# A nanobody against a bacterial DUF3052 protein

The surface that this nanobody covers on its target, a bacterial DUF3052 domain-containing protein, is built mainly from β-strands and neighbouring loops. The strands present largely hydrophobic side chains, while the loops add acidic and basic groups.

Target sequence: MIVLFVTERHGLQARLDEVRRGMAQDGGFWVAWPKRASKVPTDITDDVVREVALPSGLVDNKVCAIDEIWSGLRLVIRRENRRPAE

Starting nanobody sequence: QVQLQESGGGLVQPGGSLRLSCAASGFTSDFFSESWVRQAPGEGREWVSRIWVIIGRTYYADSVKGRFTIARDNVKNTLYLLMDSLKSDDTAVYYCARSVFDLEKAKSKTYWGQGTQVTVSS

Predicted complex (target, then binder):
């Protein structure tokens, strides 16, 4: 299971594309970013992650707190875009 | 029976150094973060530093960057906080915490130690 820890929107789409290329069609992975209250600098929000993920054919199916500082969002391949397993 | 046990606190002069330790036992999960959190008298808890063990990334609050170093001994399952250039503002009870995240259930649980007192006084 992969967890990407991110603080910057720049370059995020390329990182998501890289993970997508290697993931199982029914798999998923997590993206983590700092909560607003943590005071860790970031231009990432849940909406930013969703926006950046869409061109890669990824959608979220869970969002939650990972710990006191980090929020997390689980990305999966959109059902319509999944290939049958070989 | 998970347990976190801090040690290494004490009284130190401004500009001095301390090393805090946190020994962990009874944990079985591989996906976790460990952190140091401090609480000064009359204040809320303040996040100080964190390490995500699997990815090896470390993070620091701005107030301690360049002065504090978080480190881990994987063989001893022990977390450290190396504190240099201590100031009176650093006086607090320091807690270690381990946050274990269940990736399948999308749930986390945070375990806390008892705390160790650090006092920086001239």

All structures and binding outcomes here are predictions, with no affinity measurements behind them. Residues are numbered sequentially along each chain, not by an antibody scheme. Each mutant is made from, and ranked against, the best design so far, called the template.

## CDR1 and CDR3 on the strands

The predicted grip of the F31L mutant on the target neither tightens nor loosens. In CDR1, F31 rests on the target's V3 and F5, which leucine only grazes. This packing apparently contributes little, and the template keeps F31.

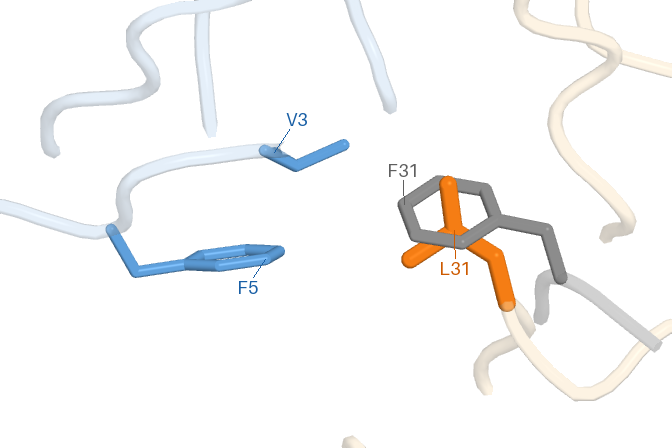
F31L beside target V3 and F5, with the old side chain in gray, the new one in orange and target residues in blue. Here and below, any dashes link polar atoms that lie close in one sampled model; some don't hold up in repeat predictions, and the text doesn't count them.

The complex with the binder bearing F101M is predicted to be looser than with the template. In CDR3, F101 lies against the target's W30, C64 and I66, whereas the mutant cannot be placed reliably. A flexible methionine may be a poor substitute for a rigid ring on this hydrophobic patch.

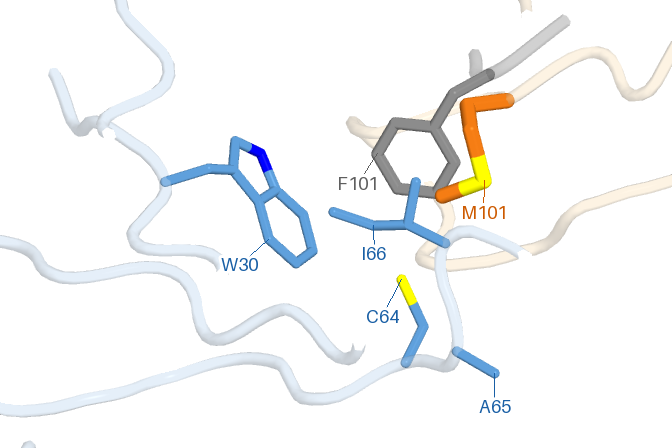
F101M with target W30, C64, A65 and I66.

L103F leaves the binder's modelled hold far tighter. The CDR3 leucine touches the target's M1, V3 and W30; phenylalanine exchanges M1 for I66 and adds a backbone hydrogen bond to W30. The pose also shifts. Binder F31 moves from target V3 to W70, binder W52 leaves target I66 and gains E68 and I69, and binder R50 loses its salt bridge to target D67. The gain probably reflects both fuller packing by the ring and this reseating. L103F is carried forward in the template.

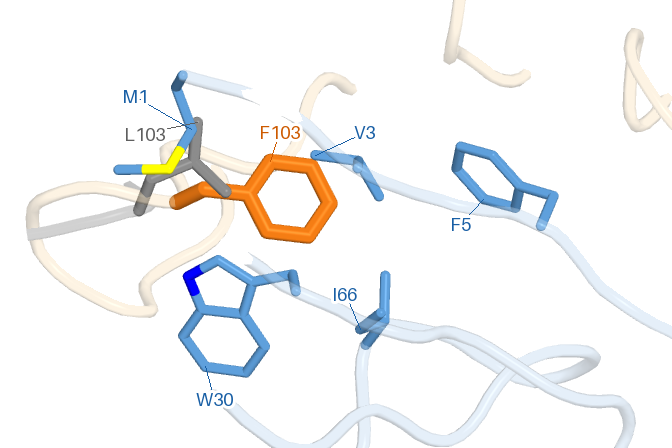
L103F with target M1, V3, F5, W30 and I66.

The computed grip of the E104W mutant loosens sharply. E104 in CDR3 only brushes the target's M1, and with tryptophan no dependable pose emerges. So slight a contact does not explain the loss, though the bulky indole may disturb the loop.

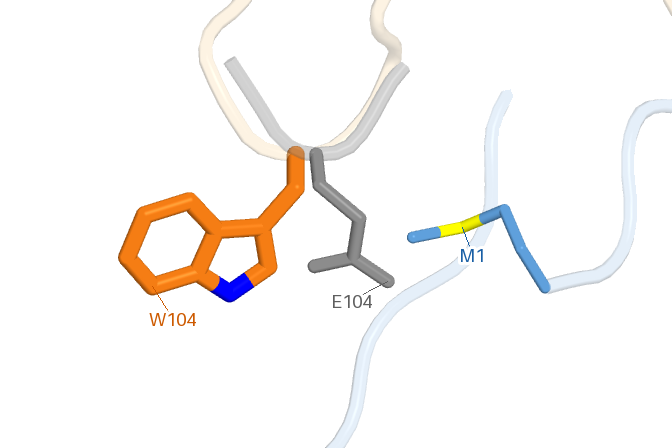
E104W beside target M1.

## CDR2 and the target's loops

With I54F, the complex is expected to be looser than with the template. Both isoleucine and phenylalanine at this CDR2 position meet the target's F5 and W70. The partners are unchanged, so the cause may lie in how well each shape fits against them.

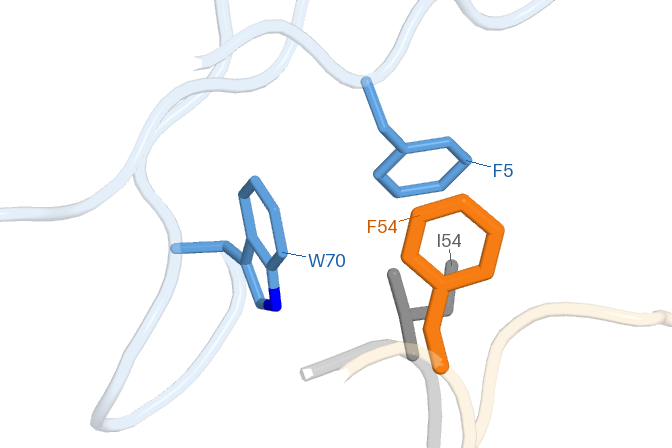
I54F with target F5 and W70.

R57H leaves the predicted hold looser. R57 in CDR2 hydrogen-bonds to the backbone of target S38 and leans on target I69. Histidine keeps only the packing, presumably because it lacks the reach of arginine.

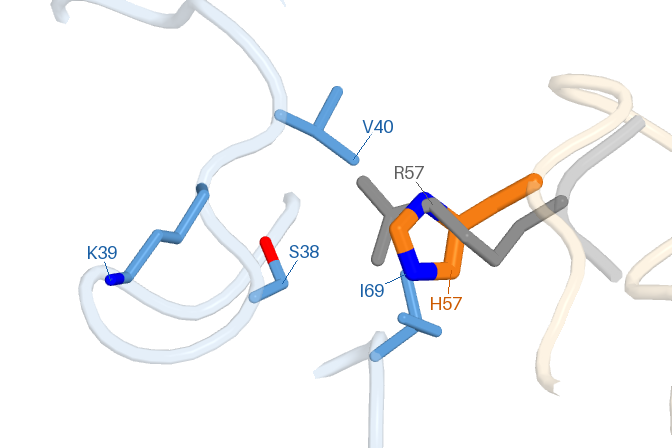
R57H with target S38, K39, V40 and I69.

The modelled grip of the W52Y mutant slackens greatly. W52 in CDR2 covers the target's E68 and I69; tyrosine lies against D67, I69 and W70 and hydrogen-bonds to D67. Binder I55, Y59 and E104 gain contacts, but binder F31 loses target W70, and binder I54 loses target F5 and W70. The new interactions seem not to repay the loss of the indole and the packing around it.

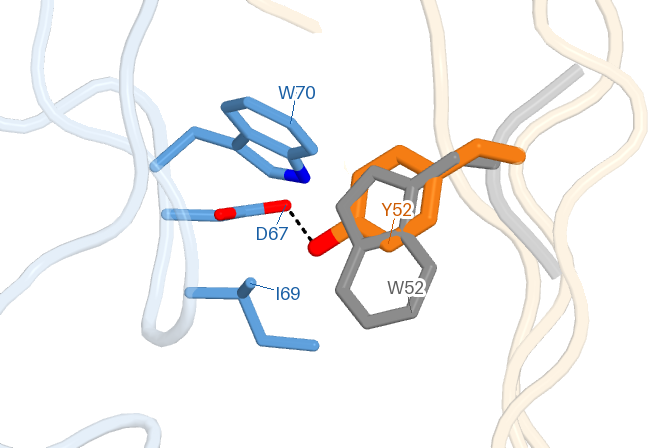
W52Y with target D67, I69 and W70, the old binder laid onto the new pose.

## Around the hydrophobic patch

The binder bearing A106V is predicted to form a tighter complex than the template. Alanine at this CDR3 position touches the target's W30, and valine reaches C64 as well. Its extra methyl groups plausibly fill nonpolar space over the strands. A106V joins L103F in the template.

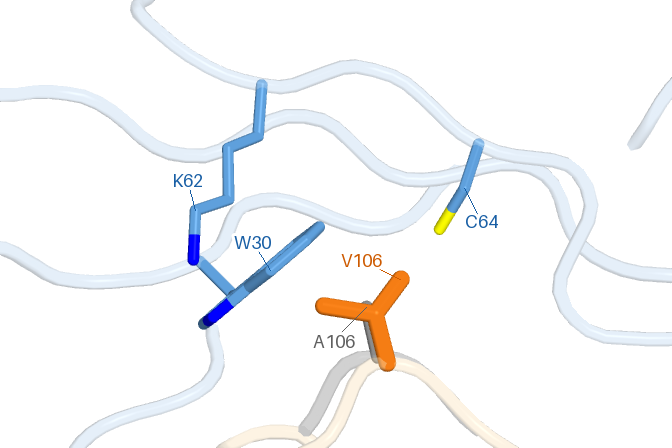
A106V with target W30, K62 and C64.

F31N leaves the computed hold about as it was. F31 now contacts the target's F5, I66 and W70, of which asparagine keeps only F5, and binder I55 also parts from target V40. As with leucine, the result suggests that a plain phenyl ring adds little here. The template is unchanged.

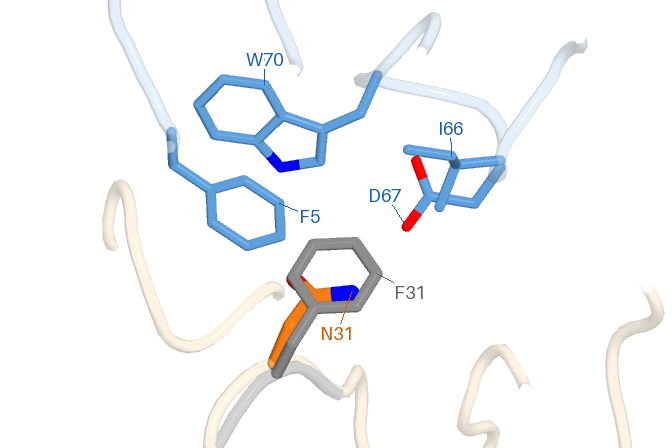
F31N with target F5, I66, D67 and W70.

The grip of the W52D mutant is predicted to loosen severely. In this template W52 hydrogen-bonds to the target's D67 and rests on E68 and I69. Aspartate keeps I69 and hydrogen-bonds to target W70, but brings a negative charge close to D67. Binder F31 trades target I66 and W70 for V3, while binder R57 gains target K39 and V40. Repulsion probably adds to the cost of removing the indole, which even neutral tyrosine does not replace.

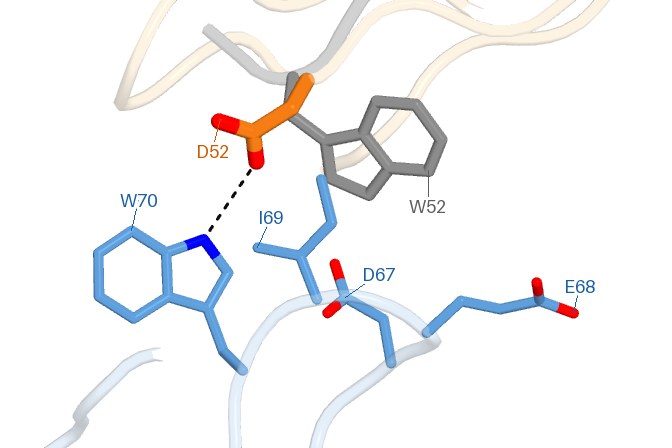
W52D with target D67, E68, I69 and W70.

With I54Y, the modelled complex is looser than with the template. Tyrosine meets the same target residues as isoleucine, F5 and W70, so the contacts offer no explanation. Together with I54F, this suggests that a compact aliphatic group fits better than a ring.

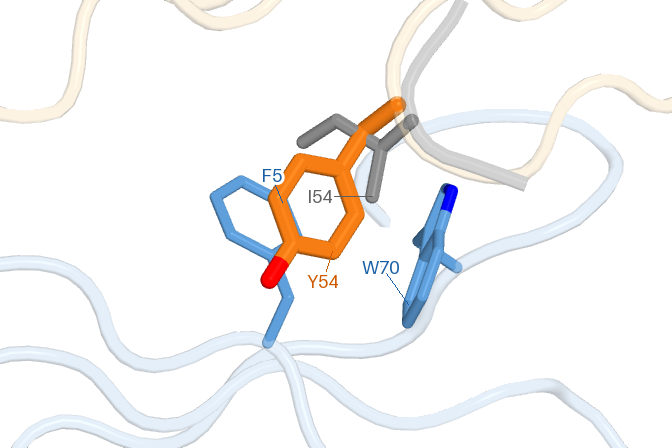
I54Y with target F5 and W70.

## CDR3 around target C64

F101M, made in the template that now carries F103 and V106, leaves the expected hold far looser. F101 sits on the target's C64 and I66, and methionine again gives no trustworthy placement. The preference for the ring appears to survive the changes around it.

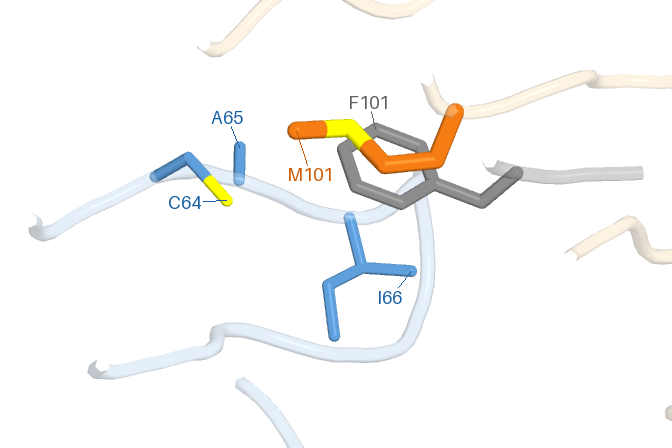
F101M with target C64, A65 and I66.

The predicted grip of the V106D mutant weakens greatly. Aspartate gives up valine's contacts with the target's W30 and C64 and lies against K62 instead, while binder F103 picks up target M1. A neighbouring lysine apparently cannot compensate for placing a carboxylate at a site of nonpolar packing.

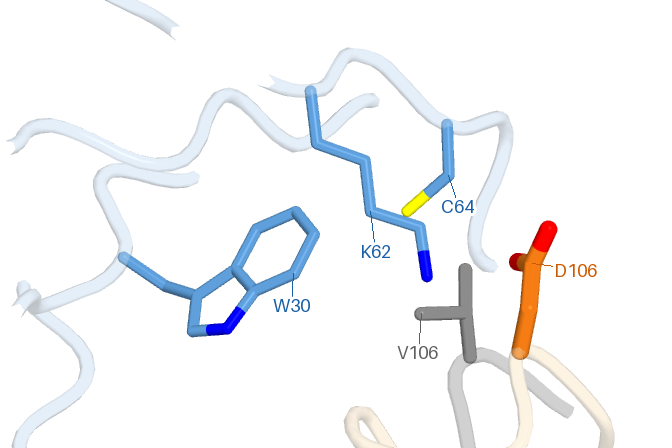
V106D with target W30, K62 and C64.

The complex with the binder bearing F101W is computed to be looser than with the template. Tryptophan keeps the target's I66 but loses C64, although binder R50 regains its salt bridge to target D67. Aromatic character alone seems insufficient, and the larger ring may not seat as well.

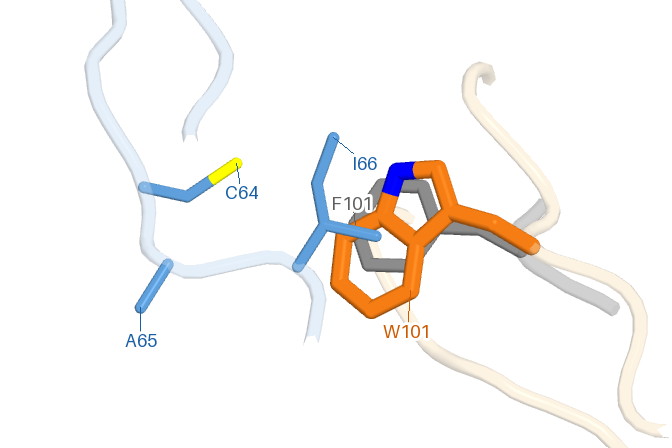
F101W with target C64, A65 and I66.

## CDR1 and the flanks of CDR3

F31Y leaves the predicted hold tighter. Tyrosine retains the contacts of phenylalanine with the target's F5, I66 and W70, adds packing on D67, and hydrogen-bonds to D67 and W70. Since leucine and asparagine make little difference, the benefit probably comes from a hydroxyl that the ring holds within reach of these loop residues. F31Y enters the template.

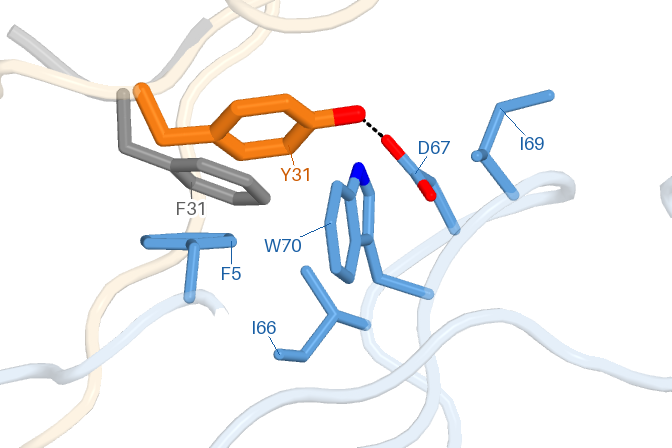
F31Y with target F5, I66, D67, I69 and W70.

The modelled grip of the F101I mutant loosens drastically. Where phenylalanine lies on the target's C64 and I66, isoleucine yields no reliable arrangement of the complex. Alongside methionine and tryptophan, this points to a need for the size and flat shape of the phenyl ring, beyond hydrophobicity.

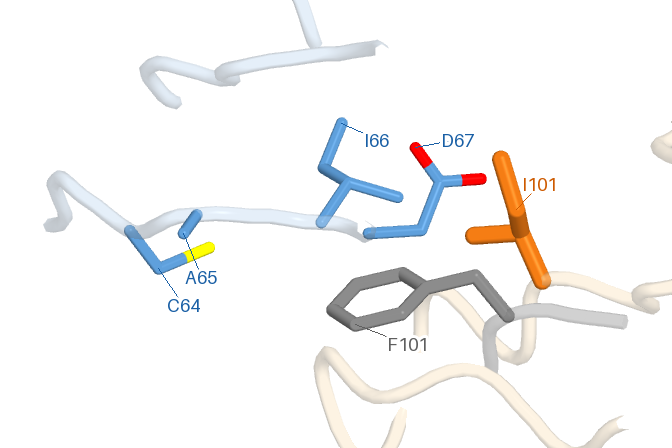
F101I with target C64, A65, I66 and D67.

With K109L, the complex is expected to be far looser than with the template. Neither residue at this CDR3 position makes lasting contact with the target. Yet binder Y31 loses its packing on target F5 and I66 and its hydrogen bond to D67, and binder F32 moves onto those same residues. The effect looks indirect, perhaps passed from CDR3 to CDR1 through the conformation of the loops.

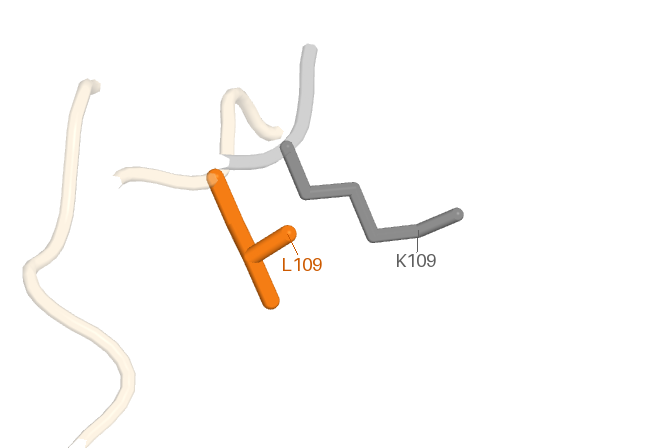
K109L, with no target residue close enough to be drawn.

Y31M leaves the computed hold looser. Methionine still touches the target's F5, I66 and W70, but loses the packing on D67 and the hydrogen bonds to D67 and W70. Binder I54 regains target W70, and binder I55 exchanges target I69 for V40. This supports the inference that tyrosine's advantage lies in its polar contacts, and Y31 stays.

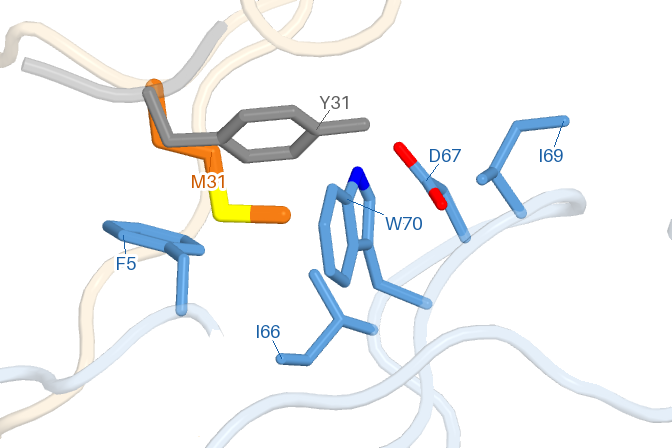
Y31M with target F5, I66, D67, I69 and W70.

## The interface as a whole

The highest-ranked design of the series carries F31Y, L103F and A106V. It is predicted to bind far better than the starting nanobody, and its interface is modelled with confidence.

Final nanobody sequence: QVQLQESGGGLVQPGGSLRLSCAASGFTSDYFSESWVRQAPGEGREWVSRIWVIIGRTYYADSVKGRFTIARDNVKNTLYLLMDSLKSDDTAVYYCARSVFDFEKVKSKTYWGQGTQVTVSS

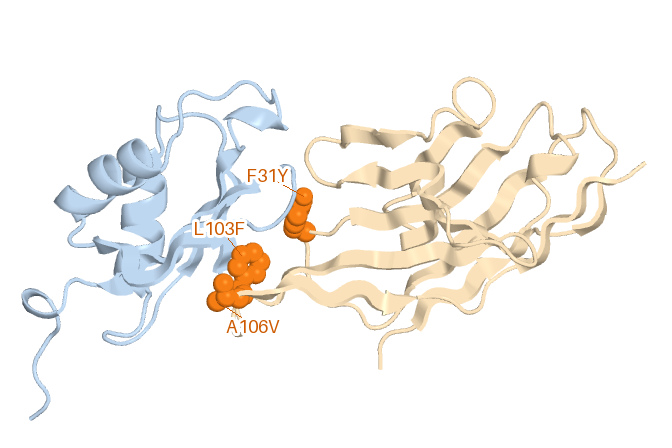
The whole final complex, with the target in pale blue, the binder in pale orange and the side chains that differ from the start as orange spheres.

On the target's strands, the predictions favor a closely fitted hydrophobic CDR3: phenylalanine at 101 against target C64 and I66, phenylalanine at 103 against V3, W30 and I66, and valine at 106 against W30 and C64. Where the strands meet the loop bearing target D67, they favor tyrosine at binder position 31, which combines packing with hydrogen bonds. In CDR2 they favor tryptophan at 52 on target I69, isoleucine at 54 on target F5, and arginine at 57, long enough to reach the backbone of target S38.

The predictions disfavor aspartate at binder positions 52 and 106, tyrosine at 52, phenylalanine or tyrosine at 54, histidine at 57, and methionine, isoleucine or tryptophan at 101. They also argue against the hydrophobic replacements tried for binder E104 and K109, residues that seem to matter despite having little direct contact with the target.